# Designing a minibinder against L-fucose mutarotase

A glutamine sits near the end of a helix, with a leucine on one side and a serine-led loop on the other. It belongs to our target, L-fucose mutarotase from Eubacteriales, for which we have a 64-residue minibinder to work on. Every structure and outcome here is computed by a model, and none is measured in an experiment.

Target sequence: MLKKISPVINPELIKVLMEMGHTDEIVICDGNMPACSLGKRVVRLDGHGVPEILKAVLEYLPLDPTTEQPAALCAWDGPKADIWDVYKDIILQSEEAPKFKNGFRMLPPAEFNEAVKNAYCLVTTSEKALAANIILKKGLL

Starting binder: GPPDVDSLEVRRLYAKIRVRRIALERGDPGLAASHALTEEEARVAASWSEEDFRRIREALRRIQ

Predicted complex (target, then binder):
């Protein structure tokens, strides 16, 4: 553990967050995401939920100010997933809130899957909520 | 007077309260503990009426 670094940020995650460039994307995956089948790079944070990891990542990862909706979710035909409001609240508590003024980019499933395959890194979790994957686009400092 | 629903500080406090409530409902004590209110935050939240909470909630719903 280090001073000033969230305890959930492990060495692999901090490495990934530093390596990402402007517009690279990171996916924080729910427990059902086939991360090892789809991901270019996989960081394992099993035992955690997505909200805790999202909060920690946003302490270090700037969101892209040049994209209208730098946070993306997978749209589906069903009702809005309850956990999406938790993500909104966490983003609005962060210093990145000004970049979230236009809400989430809601991607159709095929487009979401392509974004997942193209992401720099997928972070695994043990999140039990369905439709709980979130994509973040890295910005500038 | 009533809280300014467009204030970043007001929105952040409301969001913190809501995440803490949901974390407790989900049985996620770590997330709930990380959203513990300070004494000042608790005093501000205690000053909000039911209508104040409703107005802030509606402002946040308009984001997506």
């Amino acid at each position: 553990m280090l001073k000033k670094i969230s305890p959930v940020i492990n060495p692999e995650l901090i490495k990934v967050l530093m390596e990402m460039g402007h517009t690279d994307e990171i996916v924080i995956c729910d427990g059902n995401m086939p991360a090892c089948s789809l991901g270019k790079r996989v960081v394992r944070l099993d035992g955690h939920g997505v909200p805790e990891i999202l909060k920690a990542v946003l302490e270090y990862l700037p969101l892209d100010p040049t994209t209208e909706q730098p946070a993306a979710l997978c749209a589906w035909d069903g009702p809005k997933a309850d956990i999406w409001d938790v993500y909104k609240d966490i983003i609005l508590q962060s210093e990145e809130a000004p970049k979230f003024k236009n809400g989430f980019r809601m991607l159709p499933p095929a487009e979401f899957n392509e974004a997942v395959k193209n992401a720099y890194c997928l972070v695994t979790t043990s999140e039990k909520a369905l439709a709980a994957n979130i994509i973040l686009k890295k910005g500038l400092l | 007077g009533p809280p300014d629903v467009d204030s970043l500080e007001v929105r952040r406090l409301y969001a913190k309260i809501r995440v803490r409530r949901i974390a407790l409902e989900r049985g996620d004590p770590g997330l709930a503990a990380s959203h513990a209110l300070t004494e000042e935050e608790a005093r501000v939240a205690a000053s909000w009426s039911e209508e104040d909470f409703r107005r802030i909630r509606e402002a946040l719903r308009r984001i997506q």

Each design mutates the running best and is compared with it. All mutations are in the binder.

1. The starting binder has no reliable modelled position on the target, so Leu31, in its second helix, has no known partners. Is L31I good or bad for predicted binding? Bad. Moving the side chain's branch closer to the backbone still leaves the binder unplaced, so no contacts explain the decline. The start remains the running best.

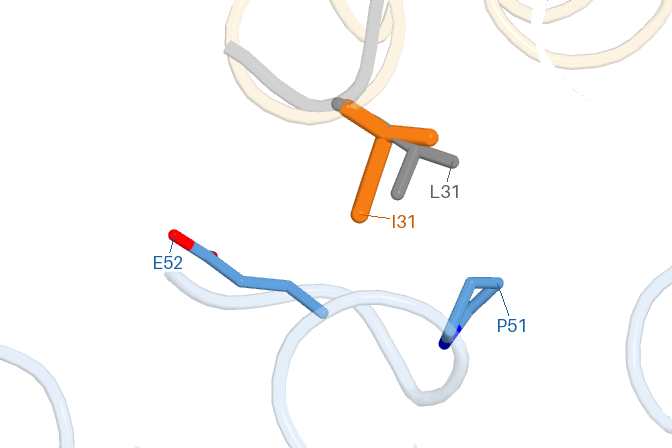
L31I near target Pro51 and Glu52, with the old side chain gray, the new one orange and target residues blue. These views use one predicted model apiece and draw its polar contacts as dashes; only those that persist from model to model count as bonds in the text.

2. R18S shortens a side chain in the first helix, and H35F makes a ring in the second more hydrophobic. Neither old residue has established contacts. Is predicted binding stronger or weaker? Much stronger, and both mutations carry forward. The binder now docks, with Ser18 hydrogen-bonding to target Asp89 and Phe35 resting against target Lys55, Ile90 and Gln93. A small hydroxyl suits the carboxylate, and the ring can cover nonpolar surface, though either mutation could be driving the gain.

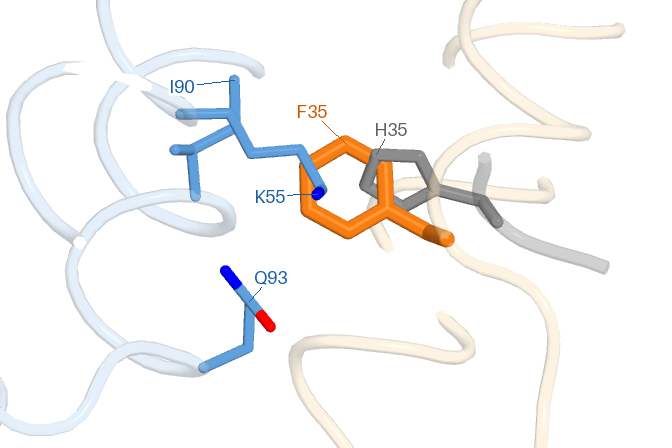
H35F with target Lys55, Ile90 and Gln93.

3. In the first helix, Arg12 hydrogen-bonds to the backbone of target Gln93 and Ser94 and lies against both and Glu95, while Lys16 only grazes Gln93. Will R12N with K16V let the binder engage more strongly in the model? No, far less strongly. No dependable pose survives. Asparagine probably lacks arginine's reach, and valine may also weaken the helix.

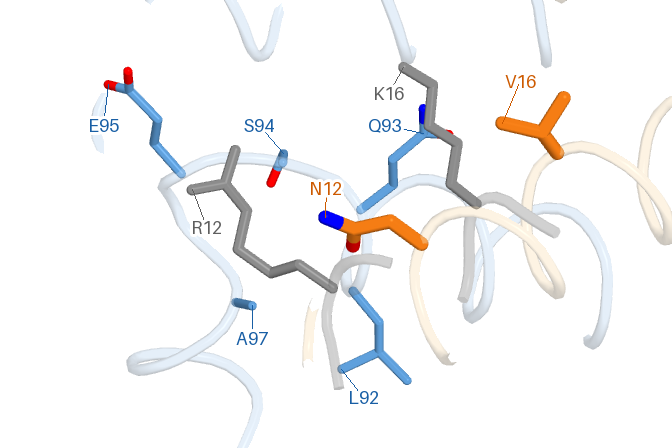
R12N and K16V with target Leu92, Gln93, Ser94, Glu95 and Ala97.

4. R12N returns, again removing the arginine that holds the target backbone, this time with L31F, at a leucine touching target Pro51. Good or bad for predicted binding? Very bad, although the binder stays docked. Asn12 bonds to the backbone of target Leu92 instead, and Phe31 spreads across Pro51, Glu52, Lys55 and Ile90. Binder Ile22 gains contact with target Val86, and binder Gln64 makes a backbone hydrogen bond with target Phe104. However, binder Val19 loses target Asp89, and binder Phe35 loses Ile90. The new ring may crowd Phe35 aside, compounding the loss of the arginine.

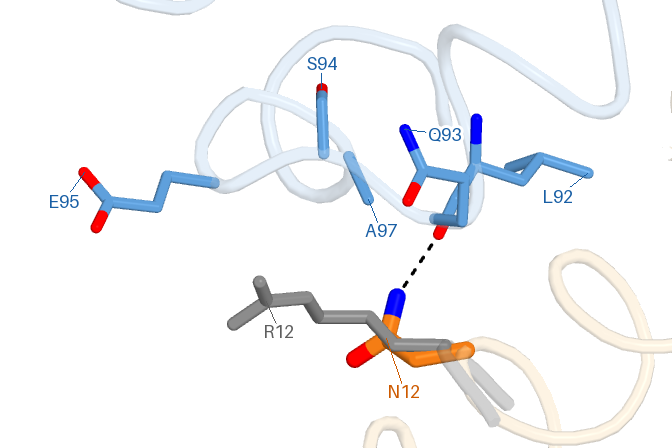
R12N with target Leu92, Gln93, Ser94, Glu95 and Ala97.

5. Ile22, in the first helix, brushes target Asp85, Val86 and Asp89. Which word fits the I22D variant's predicted binding, stronger or weaker? Stronger, and it becomes the running best. Asp22 sits near the like charge of Asp89, which should be unfavorable, so the contacts do not explain the gain.

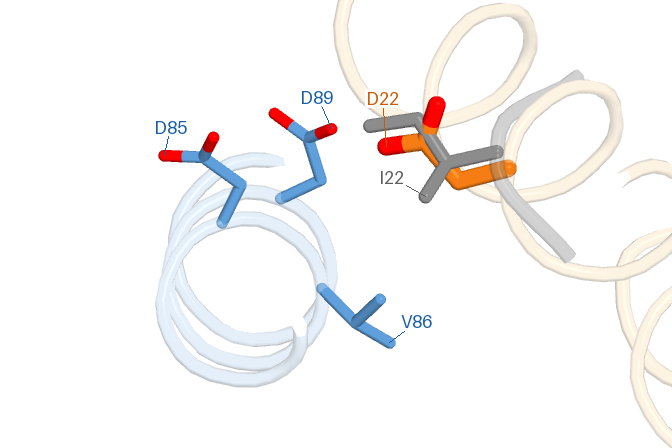
I22D with target Asp85, Val86 and Asp89.

6. Ala15, in the first helix, nestles against target Asp89, Leu92 and Gln93. Ile63, in the binder's tail, touches target Lys88 and Phe100 and hydrogen-bonds to Lys88 through its backbone. Will A15S with I63V strengthen predicted binding? No, it becomes far weaker, and the model cannot place the binder with confidence. Serine brings polarity to a snug spot and valine offers less hydrophobic surface, so either could be responsible.

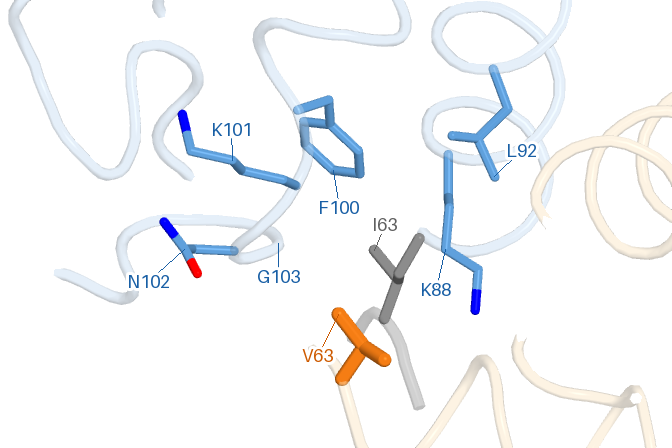
I63V with target Lys88, Leu92, Phe100, Lys101, Asn102 and Gly103.

7. Arg26, in the first helix, touches target Ile83 and forms a salt bridge with target Glu127, while Phe35 covers target Lys55, Ile90 and Gln93. Are R26E and F35T together good or bad for predicted binding? Very bad, with no trustworthy pose left. Glutamate could repel Glu127, and threonine is probably too small to fill in for the ring. The pairing cannot tell us which matters more.

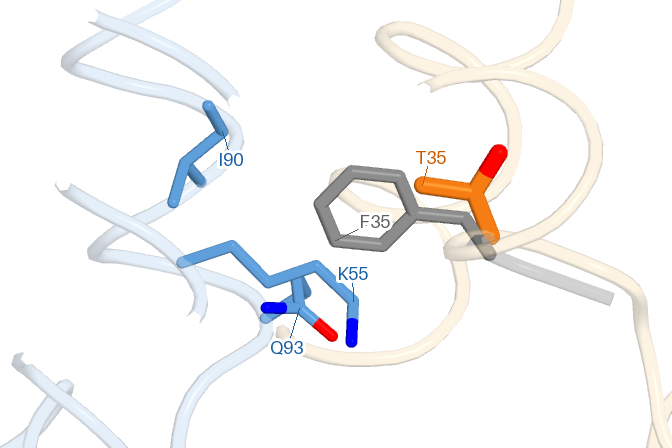
F35T laid onto the earlier pose, with target Lys55, Ile90 and Gln93.

8. R12Y replaces the arginine bonded to the backbone of target Gln93 and Ser94, and K16N shortens the lysine at the edge of Gln93. Stronger or weaker predicted binding? Much weaker, and the docking becomes uncertain. Tyrosine is large, but its rigid ring and single hydroxyl probably cannot mimic arginine's flexible reach and hydrogen-bond donors. Asn16 may contribute too.

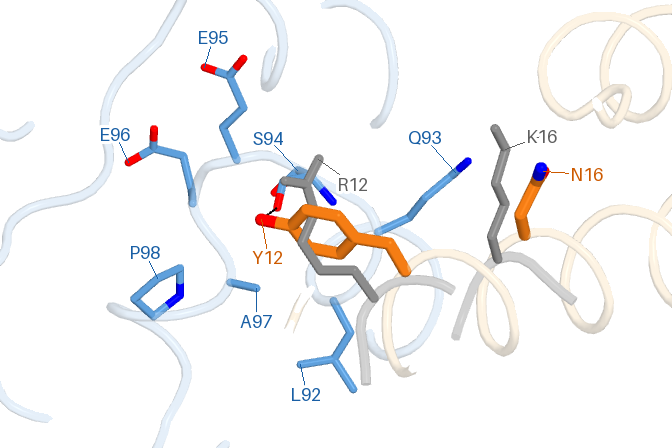
R12Y and K16N with target Leu92 through Pro98.

9. R12M alone puts another long, flexible side chain where arginine bonds to the target backbone and lies along Gln93 and Glu95. Will the modelled binder engage more strongly? No, far less strongly, and it has no settled position. This design isolates position 12. Length alone is not enough, which suggests that this pose depends on arginine's hydrogen bonds, its charge or both.

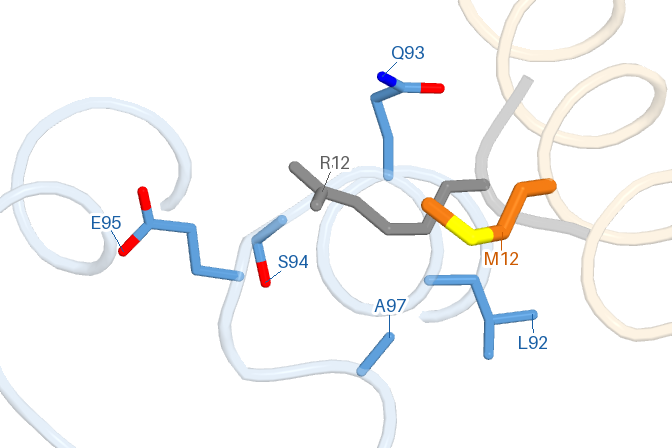
R12M with target Leu92, Gln93, Ser94, Glu95 and Ala97.

10. Lys16 makes only glancing contact with target Gln93. Is K16P good or bad for predicted binding? Very bad, leaving no credible pose. Proline lacks the backbone hydrogen that a helix needs, so it probably distorts the stretch carrying Arg12, Ala15 and Ser18. A residue can matter while hardly touching the target.

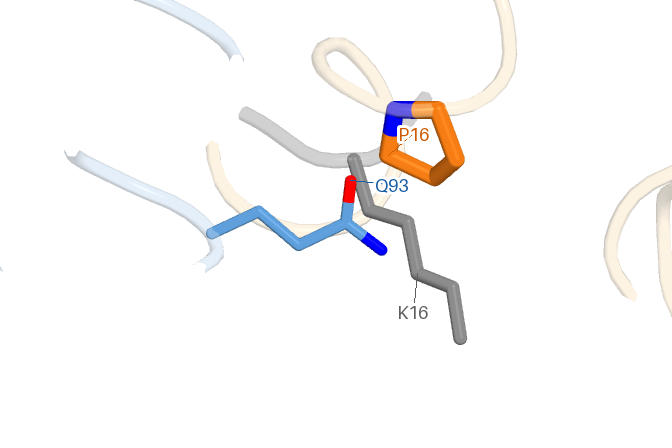
K16P with target Gln93.

11. Leu8, early in the first helix, leans on target Pro98, and Phe35 lies over target Lys55, Ile90 and Gln93. With L8A and F35G, is predicted binding stronger or weaker? Much weaker, and the binder cannot be reliably placed. Both mutations strip away hydrophobic surface, and glycine may loosen the second helix as well.

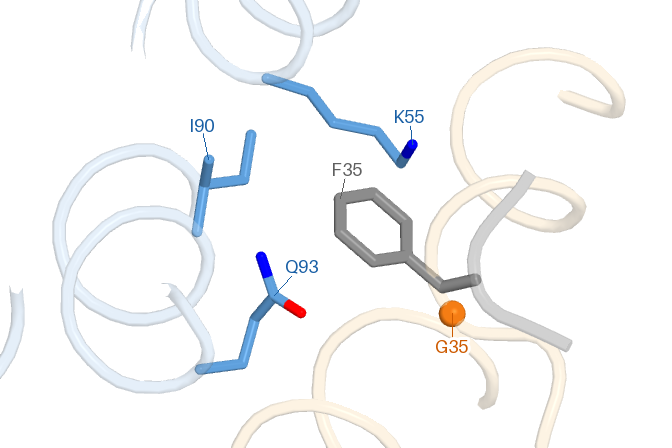
F35G laid onto the earlier pose, with target Lys55, Ile90 and Gln93.

12. Arg43, in the third helix, makes no lasting contact with the target. Will R43A increase predicted binding? No, it stays about the same, and the running best stands. Ala43 has no steady partner either, and alanine suits a helix, so probably little is disturbed.

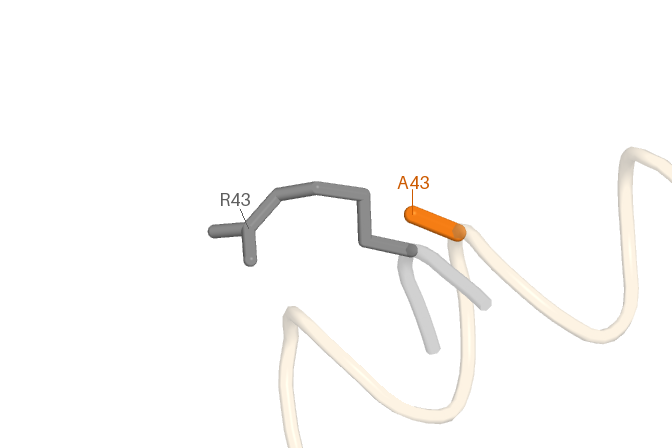
R43A, with no target residue close enough to draw.

13. R12M again replaces the arginine holding the backbone of target Gln93 and Ser94, while K16D reverses the charge just beside Gln93. Good or bad for predicted binding? Very bad, with no convincing pose. R12M does as much alone, so we learn only that Asp16 does not rescue it.

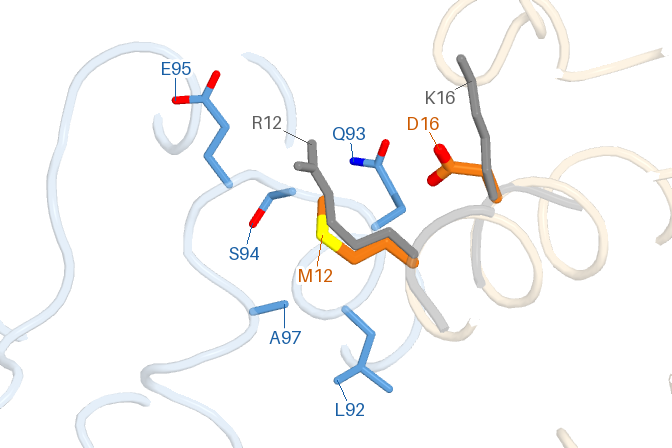
R12M and K16D laid onto the earlier pose, with target Leu92, Gln93, Ser94, Glu95 and Ala97.

14. L8R puts an arginine where leucine touches target Pro98, while R12M removes the one bonded to Gln93 and Ser94. Is predicted binding stronger or weaker? Neither; it is about equal, and the running best stays. The binder, however, docks differently. Arg8 hydrogen-bonds to the backbone of target Lys80 and forms a salt bridge with Asp82, while Met12 rests on target Trp76 and Pro79. Compared with R12M alone, adding Arg8 restores predicted binding, apparently by opening another way to dock.

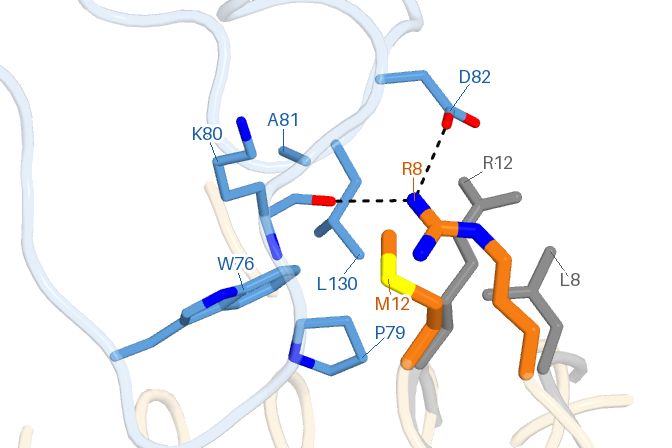
R12M and L8R, with the old binder laid onto the new pose, near target Trp76, Pro79, Lys80, Ala81, Asp82 and Leu130.

15. Ala15 fits against target Asp89, Leu92 and Gln93, and Val19, one turn along, meets Asp89 and Ile90. Will A15S with V19I make the modelled binder engage more strongly? No, far less strongly. Ser15 keeps the same neighbors and Ile19 adds Gln93, so lost contacts are not the explanation. This face may have little room for larger side chains. A15S appears in both this design and design 6, which makes it a suspect, but it is never tested alone.

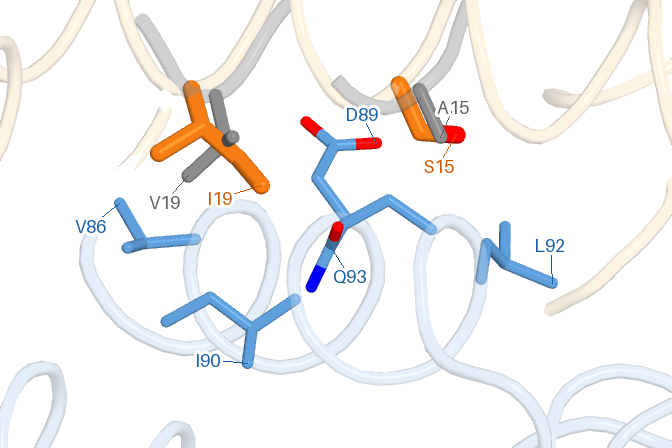
A15S and V19I with target Val86, Asp89, Ile90, Leu92 and Gln93.

16. R26K alters the arginine that touches target Ile83 and pairs with Glu127. G30A adds a methyl group in the second helix, where glycine has no steady target contact. Good or bad for predicted binding? Good, and both mutations are kept. Lys26 gives up those contacts and just skims target Val86, while Ala30 gains no stable partner. Binder Val19 loses touch with Asp89, and binder Asp22 is no longer close to that like charge. Eased repulsion or a firmer second helix could help, but neither mutation can claim the credit alone.

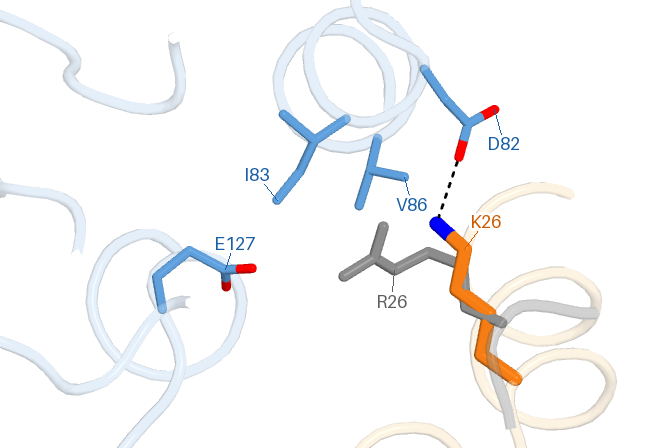
R26K with target Asp82, Ile83, Val86 and Glu127.

Design 16 is the best overall. It carries R18S, I22D, R26K, G30A and H35F, and is predicted to bind far better than the start, with a confidently modelled interface.

Final binder: GPPDVDSLEVRRLYAKISVRRDALEKGDPALAASFALTEEEARVAASWSEEDFRRIREALRRIQ

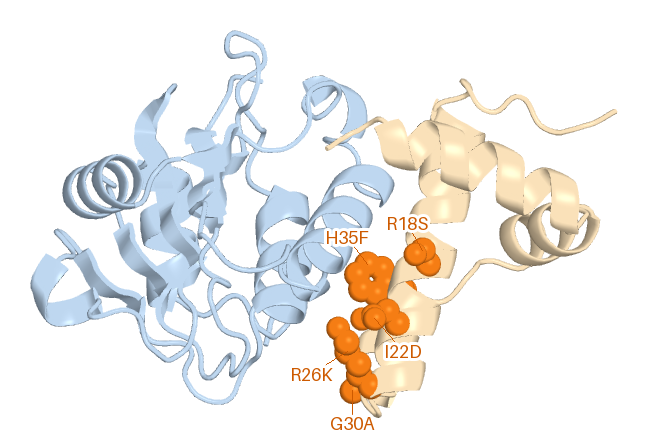
The final complex, with the target pale blue, the binder pale orange and side chains that differ from the start as orange spheres.

For this site, the predictions favor a binder that surrounds the target helix running from Lys88 to Gln93, the glutamine we began with. Arginine at binder position 12, bonded to the backbone of Gln93 and Ser94, has the clearest support. Along the same binder helix, the favored design has a small Ala15 against target Leu92, Ser18 bonded to target Asp89, and a compact Val19 on target Ile90.

Hydrophobic side chains complete the modelled interface: binder Phe35 on target Lys55, Ile90 and Gln93, Leu31 on Pro51 and Glu52, Leu8 on Pro98, and Ile63 on Lys88, Leu92 and Phe100. The binder's backbone also hydrogen-bonds to target Lys55 at Ser34, and to target Lys88 at Leu60 and Ile63. The salt bridge to target Glu127 appears dispensable.

The predictions argue against replacing Arg12 in this pose and against proline at position 16. More tentatively, since these mutations come only in pairs, they also disfavor shrinking Phe35 or enlarging Ala15 and Val19.